Side-chain changes in an antibody Fv against a PRC-barrel domain-containing protein

The starting design is an antibody Fv that meets its target, a PRC-barrel domain-containing protein, with loops from both chains.

Target sequence: MPIGVSVSSPPHPGFGTRVRDRRDGRIGTIAGQLVEHDSESGRLLRRRVFVRPLGGGLEWEAGPKDLEAA

Starting design: VH: QVQLQQSGPRLVRPSQTLSLTCAISGDSDSKGLYSLSWIRQSPSRGLEWLGRTYPHNSGLNKYAVSVESRITVNPDTSRNQFTLQLNSVTPEDTALYYCARQPLLPEPDDEPFYWGQGTLVTVSS VL: QSALTQPASVSGSPGQSITISCTGTSSDVENLGFVHWYQQHPDKAPKVLLYEDSNRSSGVSSRFSGSKSGNTASLTISGLQAEDQADYHCQSYLRDGIWVFGGGTKLTVL

Modelled complex:
């Protein structure tokens, strides 16, 4: 974890939403996230999204802009 | 800029169905991850969320317990709009109705929420 | 009766700081998830001020800040100005993803 970054993993009412990864077409459901903030300002730096494959298997990571509604 | 434009009748008689439409314009990413909600506001109850849909996944629709037996929220992705239907209305359903769009995964420098202009609906005979 | 409790009113003088609280108060709110704050001027739709506890929406002054500890979220407005006079609403989620709003706080700038 970089110095000056705080990380949280809040629940979200939209978890379970079916998505397609625009980069390669994989389809899954949103399973979780890690939200990174600047420790001093509290400014949102990035959101790391974890997607669960429909048929099971290892979750993969995507950014919000990598994902679209499926 | 994204704009939500509401339309529908302003007067509805008791026992009828209240129907409102919310049209979304100015969106450069039509496949983005959003939820679409209806909210109403009255002096006695304040802001009251009624329900939501996800445009490409209506299986995740959710409704407030107080109206769940009477409400339907439907997306129409081909027209970039969504609707509210509230059946069997009574004068207690008189309120200012808003539609709203919320991003599922907001990012820095994005405006996360957009609200329609509001529609005052009166239920009376 | 809302699952989120806000004070009904708060007042302050120009230049002062004020804080508006939003507390989860029902068994349906086990842990207060993300909290959003809306500003609403008379005859206008609500406008998001802060999202996800502390992030300012685009164009919102740094005089507005947010925090959350336990089941209480707080909106702080520093350097009060006349145009800050408005209703302020907090919003969060029950554990099943249903939206819940606080009862609203009327801020008066004296």
């Amino acid at each position: 974890m970089p110095i000056g970054v705080s990380v949280s993993s809040p629940p979200h009412p939209g978890f379970g939403t079916r998505v397609r990864d625009r980069r390669d077409g994989r389809i899954g459901t949103i399973a979780g996230q890690l939200v990174e903030h600047d420790s001093e300002s509290g400014r949102l730096l990035r959101r790391r999204v974890f997607v669960r494959p429909l048929g099971g298997g290892l979750e993969w990571e995507a950014g919000p802009k990598d994902l679209e509604a499926a | 800029q994204v704009q939500l434009q509401q339309s529908g009748p302003r007067l509805v008689r008791p026992s009828q169905t209240l129907s409102l439409t919310c049209a979304i314009s100015g969106d450069s990413d039509s496949k983005g991850l959003y939820s679409l909600s209806w909210i109403r506001q009255s002096p006695s109850r304040g802001l009251e969320w009624l329900g939501r849909t996800y445009p490409h996944n209506s299986g995740l629709n959710k409704y407030a317990v107080s109206v769940e037996s009477r409400i339907t929220v439907n997306p129409d992705t081909s027209r970039n709009q969504f609707t509210l239907q509230l059946n069997s209305v009574t004068p207690e359903d008189t309120a200012l109705y808003y539609c709203a769009r919320q991003p599922l995964l907001p990012e820095p420098d994005d405006e996360p929420f957009y609200w329609g202009q509001g529609t005052l609906v009166t239920v009376s005979s | 009766q809302s699952a989120l409790t806000q004070p009904a009113s708060v007042s302050g003088s120009p230049g002062q700081s004020i804080t508006i609280s939003c507390t989860g108060t029902s068994s349906d709110v086990e842990n207060l998830g993300f909290v959003h704050w809306y500003q609403q001027h008379p005859d206008k739709a609500p406008k998001v001020l802060l999202y996800e506890d502390s992030n300012r929406s685009s164009g919102v002054s740094s005089r507005f800040s947010g925090s959350k500890s336990g089941n209480t979220a707080s909106l702080t407005i520093s350097g009060l100005q006349a145009e800050d006079q408005a209703d302020y609403h907090c919003q969060s989620y029950l554990r099943d993803g249903i939206w819940v709003f606080g009862g609203g706080t009327k801020l008066t700038v004296l």

All structures and outcomes here are computed, by comparing modelled interfaces, and none is measured. Numbering runs sequentially along each chain and follows no antibody scheme.

Heavy-chain CDR-H3 lays residues 104 to 108 across the target, reaching H12, L44, R47, V49 and P64. In CDR-H1, heavy-chain K31 and L33 lie against the target's last strand, L67 to A69, while heavy-chain D29 pairs with target R22. Light-chain F34 and Y93 rest on target P10 and P13, light-chain E52 forms a salt bridge with target R47, and light-chain N55 hydrogen-bonds to the backbone of target L44. Each trial is compared with the reference, the best design up to that point.

1. Predicted affinity after changing heavy-chain P to D at position 103 is improved. Neither residue holds a lasting contact with the target. Elsewhere, heavy-chain K31 meets target R22 as heavy-chain D29 loses its salt bridge, the light chain gains packing on target V35 and G42, and heavy-chain contacts with target T17 fall away. Removing proline's backbone constraint may let CDR-H3 settle differently. The change is carried forward.

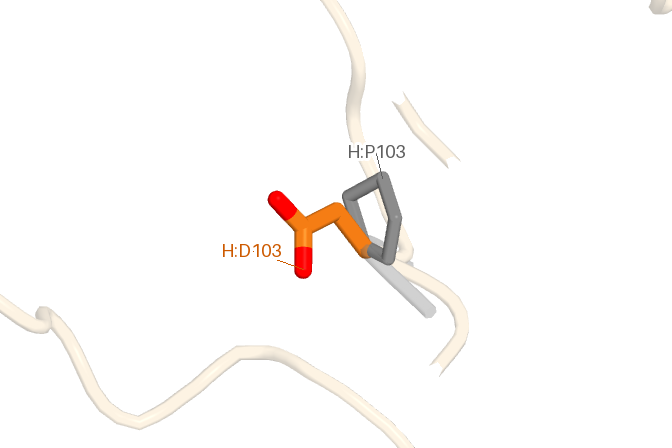
Heavy-chain P to D at position 103, with the old side chain gray and the new one orange; target residues, blue in close-ups, are too distant to appear. In every panel, a dashed line is a polar contact in that particular model; some don't hold up in repeat predictions, and the text doesn't count them.

2. Light-chain N to Q at position 55 computes as essentially flat for binding. The longer amide still bonds to the backbone of target L44 and also reaches G42 and R43, while light-chain S54 lets go of target G42. Gains and losses may cancel, and the reference stands.

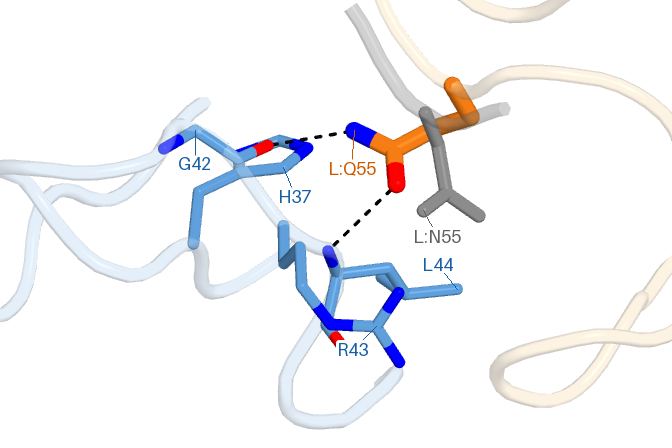
Light-chain N to Q at position 55, with target H37, G42, R43 and L44.

3. As far as predicted binding goes, light-chain Y to N at position 51 with Y to F at position 93 is beneficial. Framework position 51 gives up a glancing touch on target L44, and the ring at 93 stays on target P13 without its hydroxyl. These contacts do not explain the gain, and neither change can be credited alone. Both enter the reference.

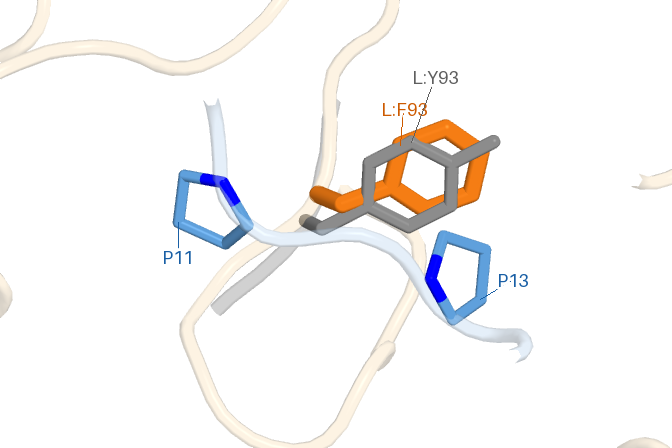
Light-chain Y to F at position 93, with target P11 and P13.

4. For the variant with light-chain S to D at position 54 and N to G at position 55, modelled affinity declines sharply. Aspartate still touches target G42 but loses serine's hydrogen bond, and glycine gives up asparagine's whole hold on target G42 to L44. Heavy-chain L105 and P106 also lose contacts with target R47. Releasing this target loop is a likely cause, though the two changes are not separated. Neither is kept.

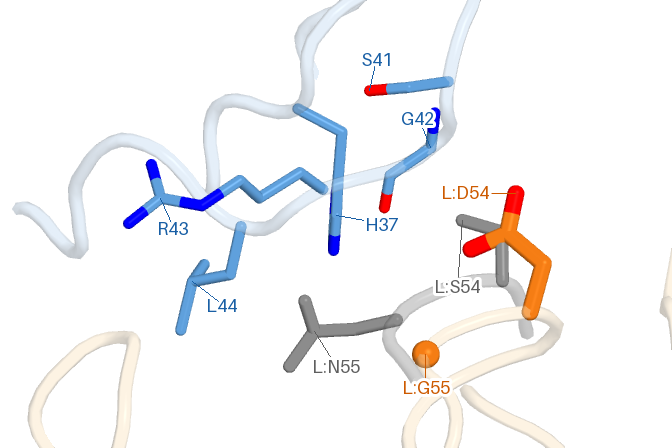
Light-chain S to D at position 54 and N to G at position 55, with target H37 and S41 to L44.

5. Expected affinity after heavy-chain Y to P at position 54 and light-chain G to A at position 33 is about unchanged. The tyrosine's hydrogen bond to the backbone of target P13 goes, while heavy-chain P55 settles on target T17, perhaps in compensation. Alanine, like glycine, only grazes target P10 and P11. The reference stays.

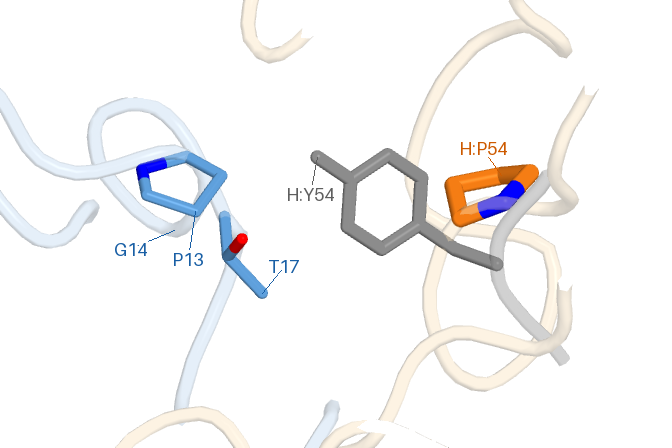
Heavy-chain Y to P at position 54, with target P13, G14 and T17.

6. Heavy-chain K to I at position 31 with light-chain G to L at position 33 computes as strongly negative for binding. Isoleucine keeps the contact with target E68 and the backbone bond to A69, but leaves R22. Leucine now leans on target P11, and heavy-chain D109 gains a salt bridge to target R43. The cost could come from losing a positive charge beside target E68, or from putting bulk where the light-chain loop has glycine. The pair is dropped.

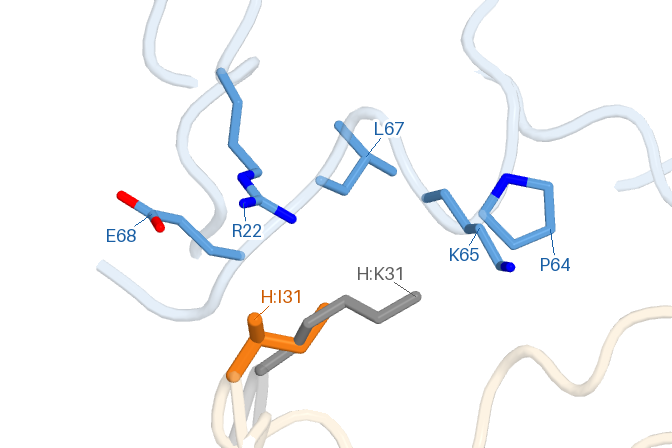
Heavy-chain K to I at position 31, with target R22, K65, L67 and E68.

7. For predicted binding, heavy-chain L to R at position 33 is highly detrimental. Leucine nestles among target V19, L67, E68 and A69, whereas arginine merely skims P64, L67 and A69. This largely nonpolar patch appears to suit a compact hydrophobic group much better than a long, charged one that is costly to take out of water. Leucine stays.

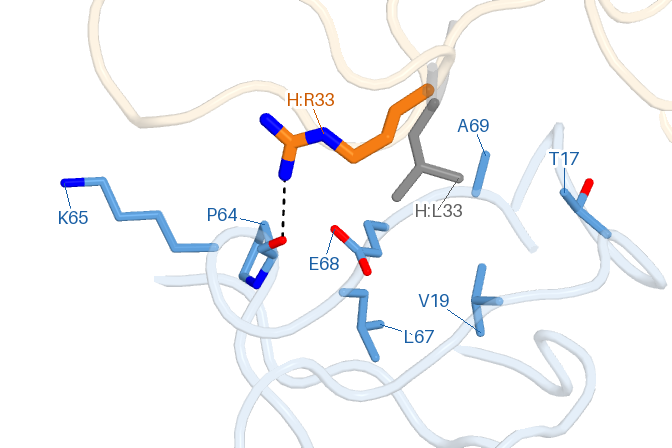
Heavy-chain L to R at position 33, with target V19, P64 and L67 to A69.

8. With heavy-chain L to D at position 104, computed affinity declines. The backbone hydrogen bond and packing with target H12 survive, but the contact with target G14 does not. New salt bridges elsewhere, to target R22, R43 and K65, fail to make up the difference, suggesting that nonpolar cover on this loop is worth more. The change is not kept.

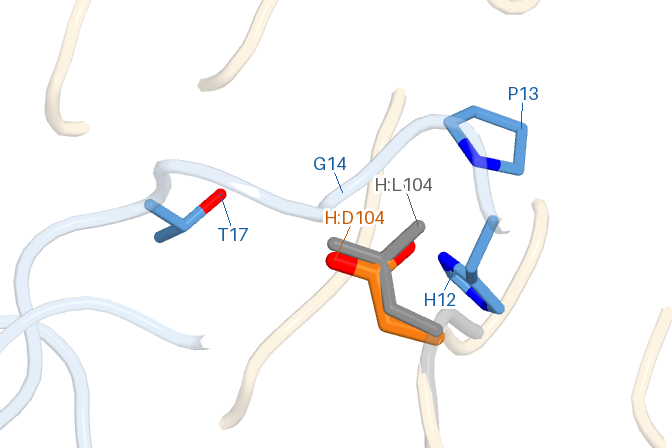
Heavy-chain L to D at position 104, with target H12, P13, G14 and T17.

9. Predicted affinity after heavy-chain D to Y at position 29 and light-chain S to T at position 54 is much the same. Position 29 has no persistent partner with either residue, and threonine preserves serine's hydroxyl chemistry and the bond to the backbone of target G42. CDR-H3 contacts shuffle around target H12, P13 and L67, and the reference stands.

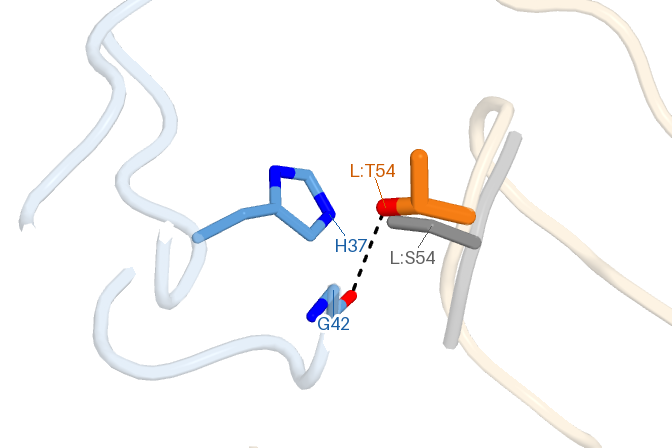
Light-chain S to T at position 54, with target H37 and G42.

10. Light-chain G to L at position 97 computes as positive for binding. Glycine hardly reaches target P13, while leucine lies against both H12 and P13. The neighbours adjust: heavy-chain Q102 and L104 meet target P13 as light-chain F93 leaves it, heavy-chain L104 stops packing against target H12, and heavy-chain L105 trades target R47 for L67. Added nonpolar contact with the histidine and proline rings plausibly supplies the gain. This variant becomes the reference.

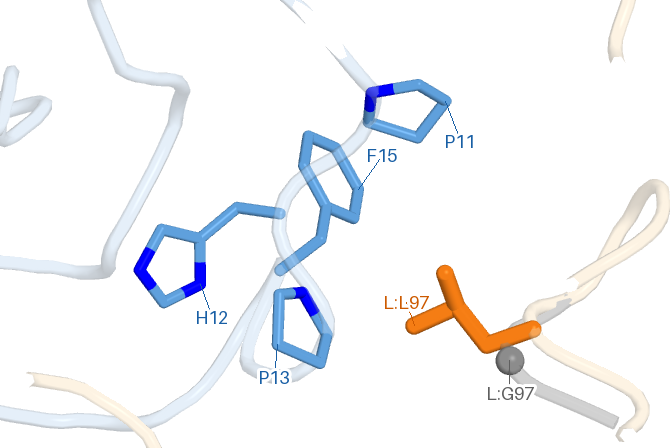
Light-chain G to L at position 97, with target P11, H12, P13 and F15.

11. As far as modelled binding goes, heavy-chain L to D at position 105 is detrimental. Leucine covers target V49, P64 and L67. Aspartate retains only P64 of these and hydrogen-bonds to target H12, which loses its bond to the backbone of heavy-chain L104. A polar contact seems a poor exchange for covering this hydrophobic patch, and leucine is retained.

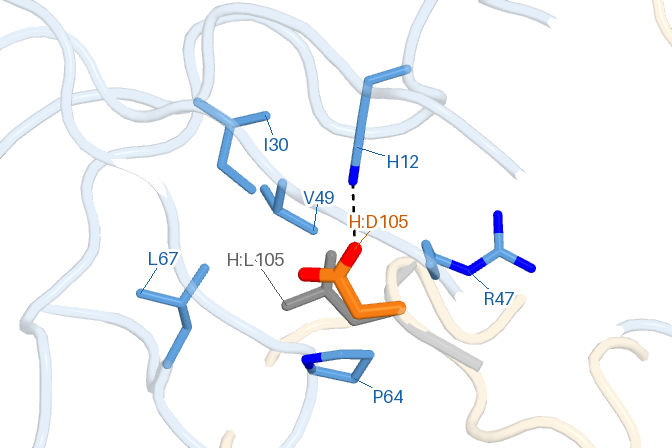
Heavy-chain L to D at position 105, with target H12, V49, P64 and L67.

12. For the variant with heavy-chain P to A at position 108, expected affinity holds steady. Alanine keeps target L44 but not L45. Elsewhere, CDR-H2 gains contacts at target T17 and R18, light-chain E52 loses a hydrogen bond to target H37, and light-chain N55 comes off target R43. The proline ring looks dispensable, but the reference is unchanged.

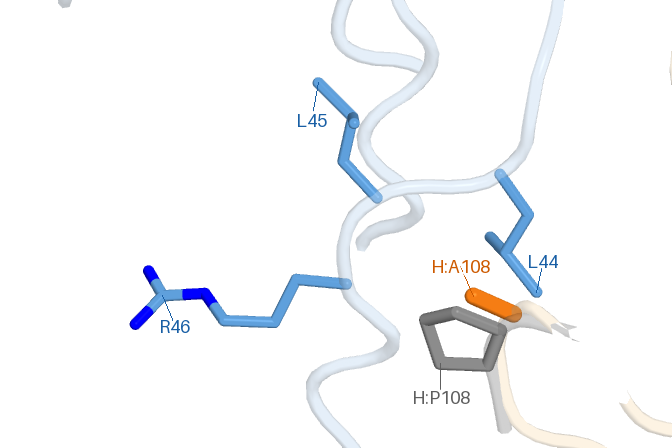
Heavy-chain P to A at position 108, with target L44, L45 and R46.

13. Predicted affinity after heavy-chain L to I at position 105 and light-chain F to I at position 34 is greatly reduced. Heavy-chain I105 keeps target P64 and L67 but misses V49. Light-chain I34 keeps target P10 but misses V35 and H37, and light-chain N55 loses its backbone bond with target G42. Both new residues are hydrophobic, so shape and reach probably matter, though the blame cannot be apportioned. Neither is carried forward.

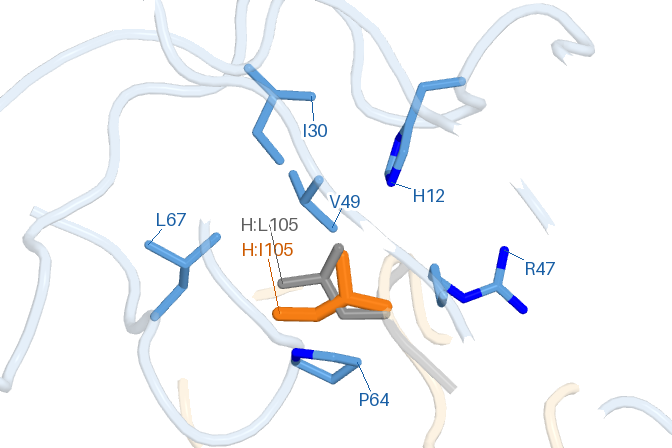
Heavy-chain L to I at position 105, with target I30, V49, P64 and L67.

14. Heavy-chain E to D at position 107 computes as negative for binding. Glutamate lies along target P64 and K65. Aspartate, a methylene shorter, forms a salt bridge with K65 but loses that packing, and heavy-chain H56 leaves target A69. With the charge conserved, length appears to be what counts. Glutamate stays.

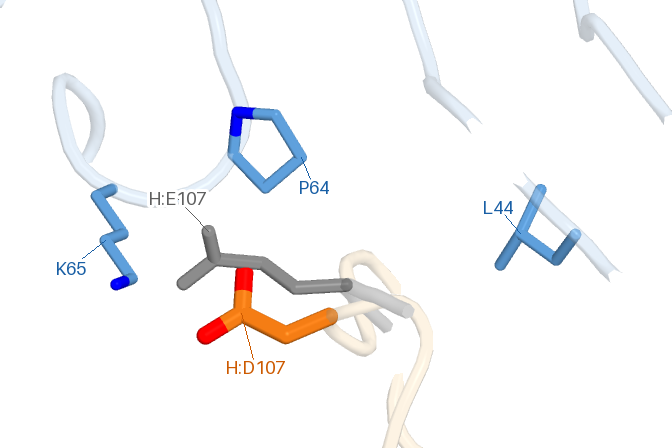
Heavy-chain E to D at position 107, with target L44, P64 and K65.

15. For predicted binding, light-chain F to I at position 34 with N to H at position 55 is severely detrimental. Isoleucine again falls short of target V35 and H37. Histidine holds target L44 but loses G42 and R43, and the backbone bond from heavy-chain P106 to target R47 also goes. The change shared with trial 13 casts suspicion on losing the phenylalanine ring, although neither trial isolates it. The reference stands.

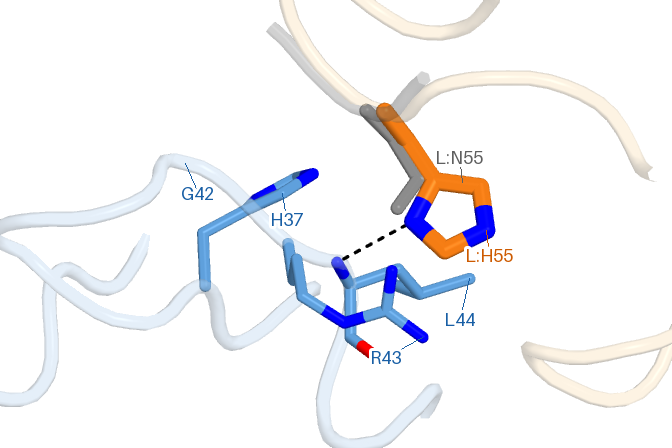
Light-chain N to H at position 55, with target H37, G42, R43 and L44.

16. With light-chain R to H at position 56, modelled affinity holds steady. Arginine only brushes target S41, and histidine finds no stable partner, so there seems little to lose at this edge of the interface. The change is not adopted.

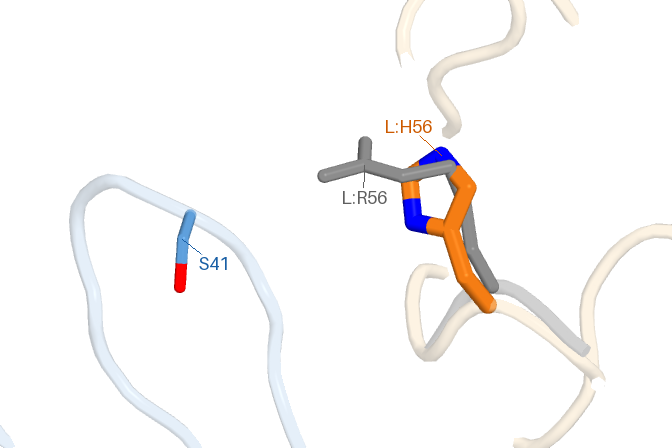
Light-chain R to H at position 56, with target S41.

The best design overall is the one from trial 10. It carries heavy-chain P to D at position 103, and light-chain Y to N at position 51, Y to F at position 93 and G to L at position 97. It is predicted to bind far better than the start, and its interface is modelled with confidence.

Final design: VH: QVQLQQSGPRLVRPSQTLSLTCAISGDSDSKGLYSLSWIRQSPSRGLEWLGRTYPHNSGLNKYAVSVESRITVNPDTSRNQFTLQLNSVTPEDTALYYCARQDLLPEPDDEPFYWGQGTLVTVSS VL: QSALTQPASVSGSPGQSITISCTGTSSDVENLGFVHWYQQHPDKAPKVLLNEDSNRSSGVSSRFSGSKSGNTASLTISGLQAEDQADYHCQSFLRDLIWVFGGGTKLTVL

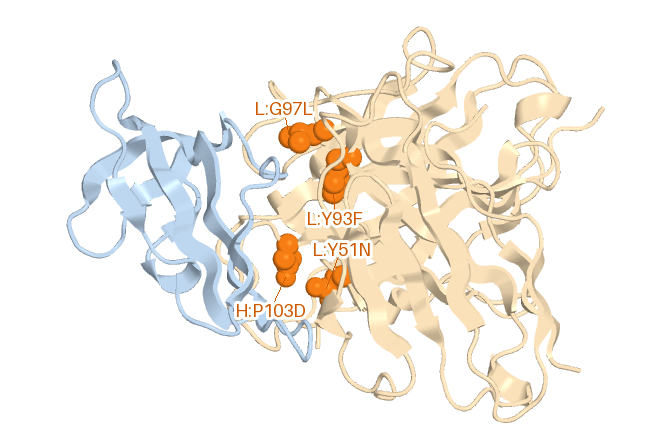
The whole final complex, with the target pale blue, the binder pale orange and the side chains that differ from the start as orange spheres.

Against this target, the predictions favor well-fitted nonpolar side chains: heavy-chain L33 against target V19 and L67 to A69, heavy-chain L105 over target V49, P64 and L67, and heavy-chain L104 with light-chain L97 on the target loop from H12 to G14. They prefer glutamate's reach to aspartate's at heavy-chain 107, and aspartate to proline at heavy-chain 103, where the effect seems indirect. Light-chain N51 and F93 are favored as a pair, for reasons the contacts leave open.

Less certainly, because the losses come from paired changes, the predictions favor lysine at heavy-chain 31, an aromatic ring at light-chain 34 spanning target P10, V35 and H37, and an amide at light-chain 55 to hold the target backbone from G42 to L44. They tolerate the substitutions tried at heavy-chain 29, 54 and 108 and light-chain 56. What they most consistently disfavor is putting a charge in place of the leucines at heavy-chain 33, 104 or 105, or giving up close packing there or at 107 in return for a new hydrogen bond or salt bridge.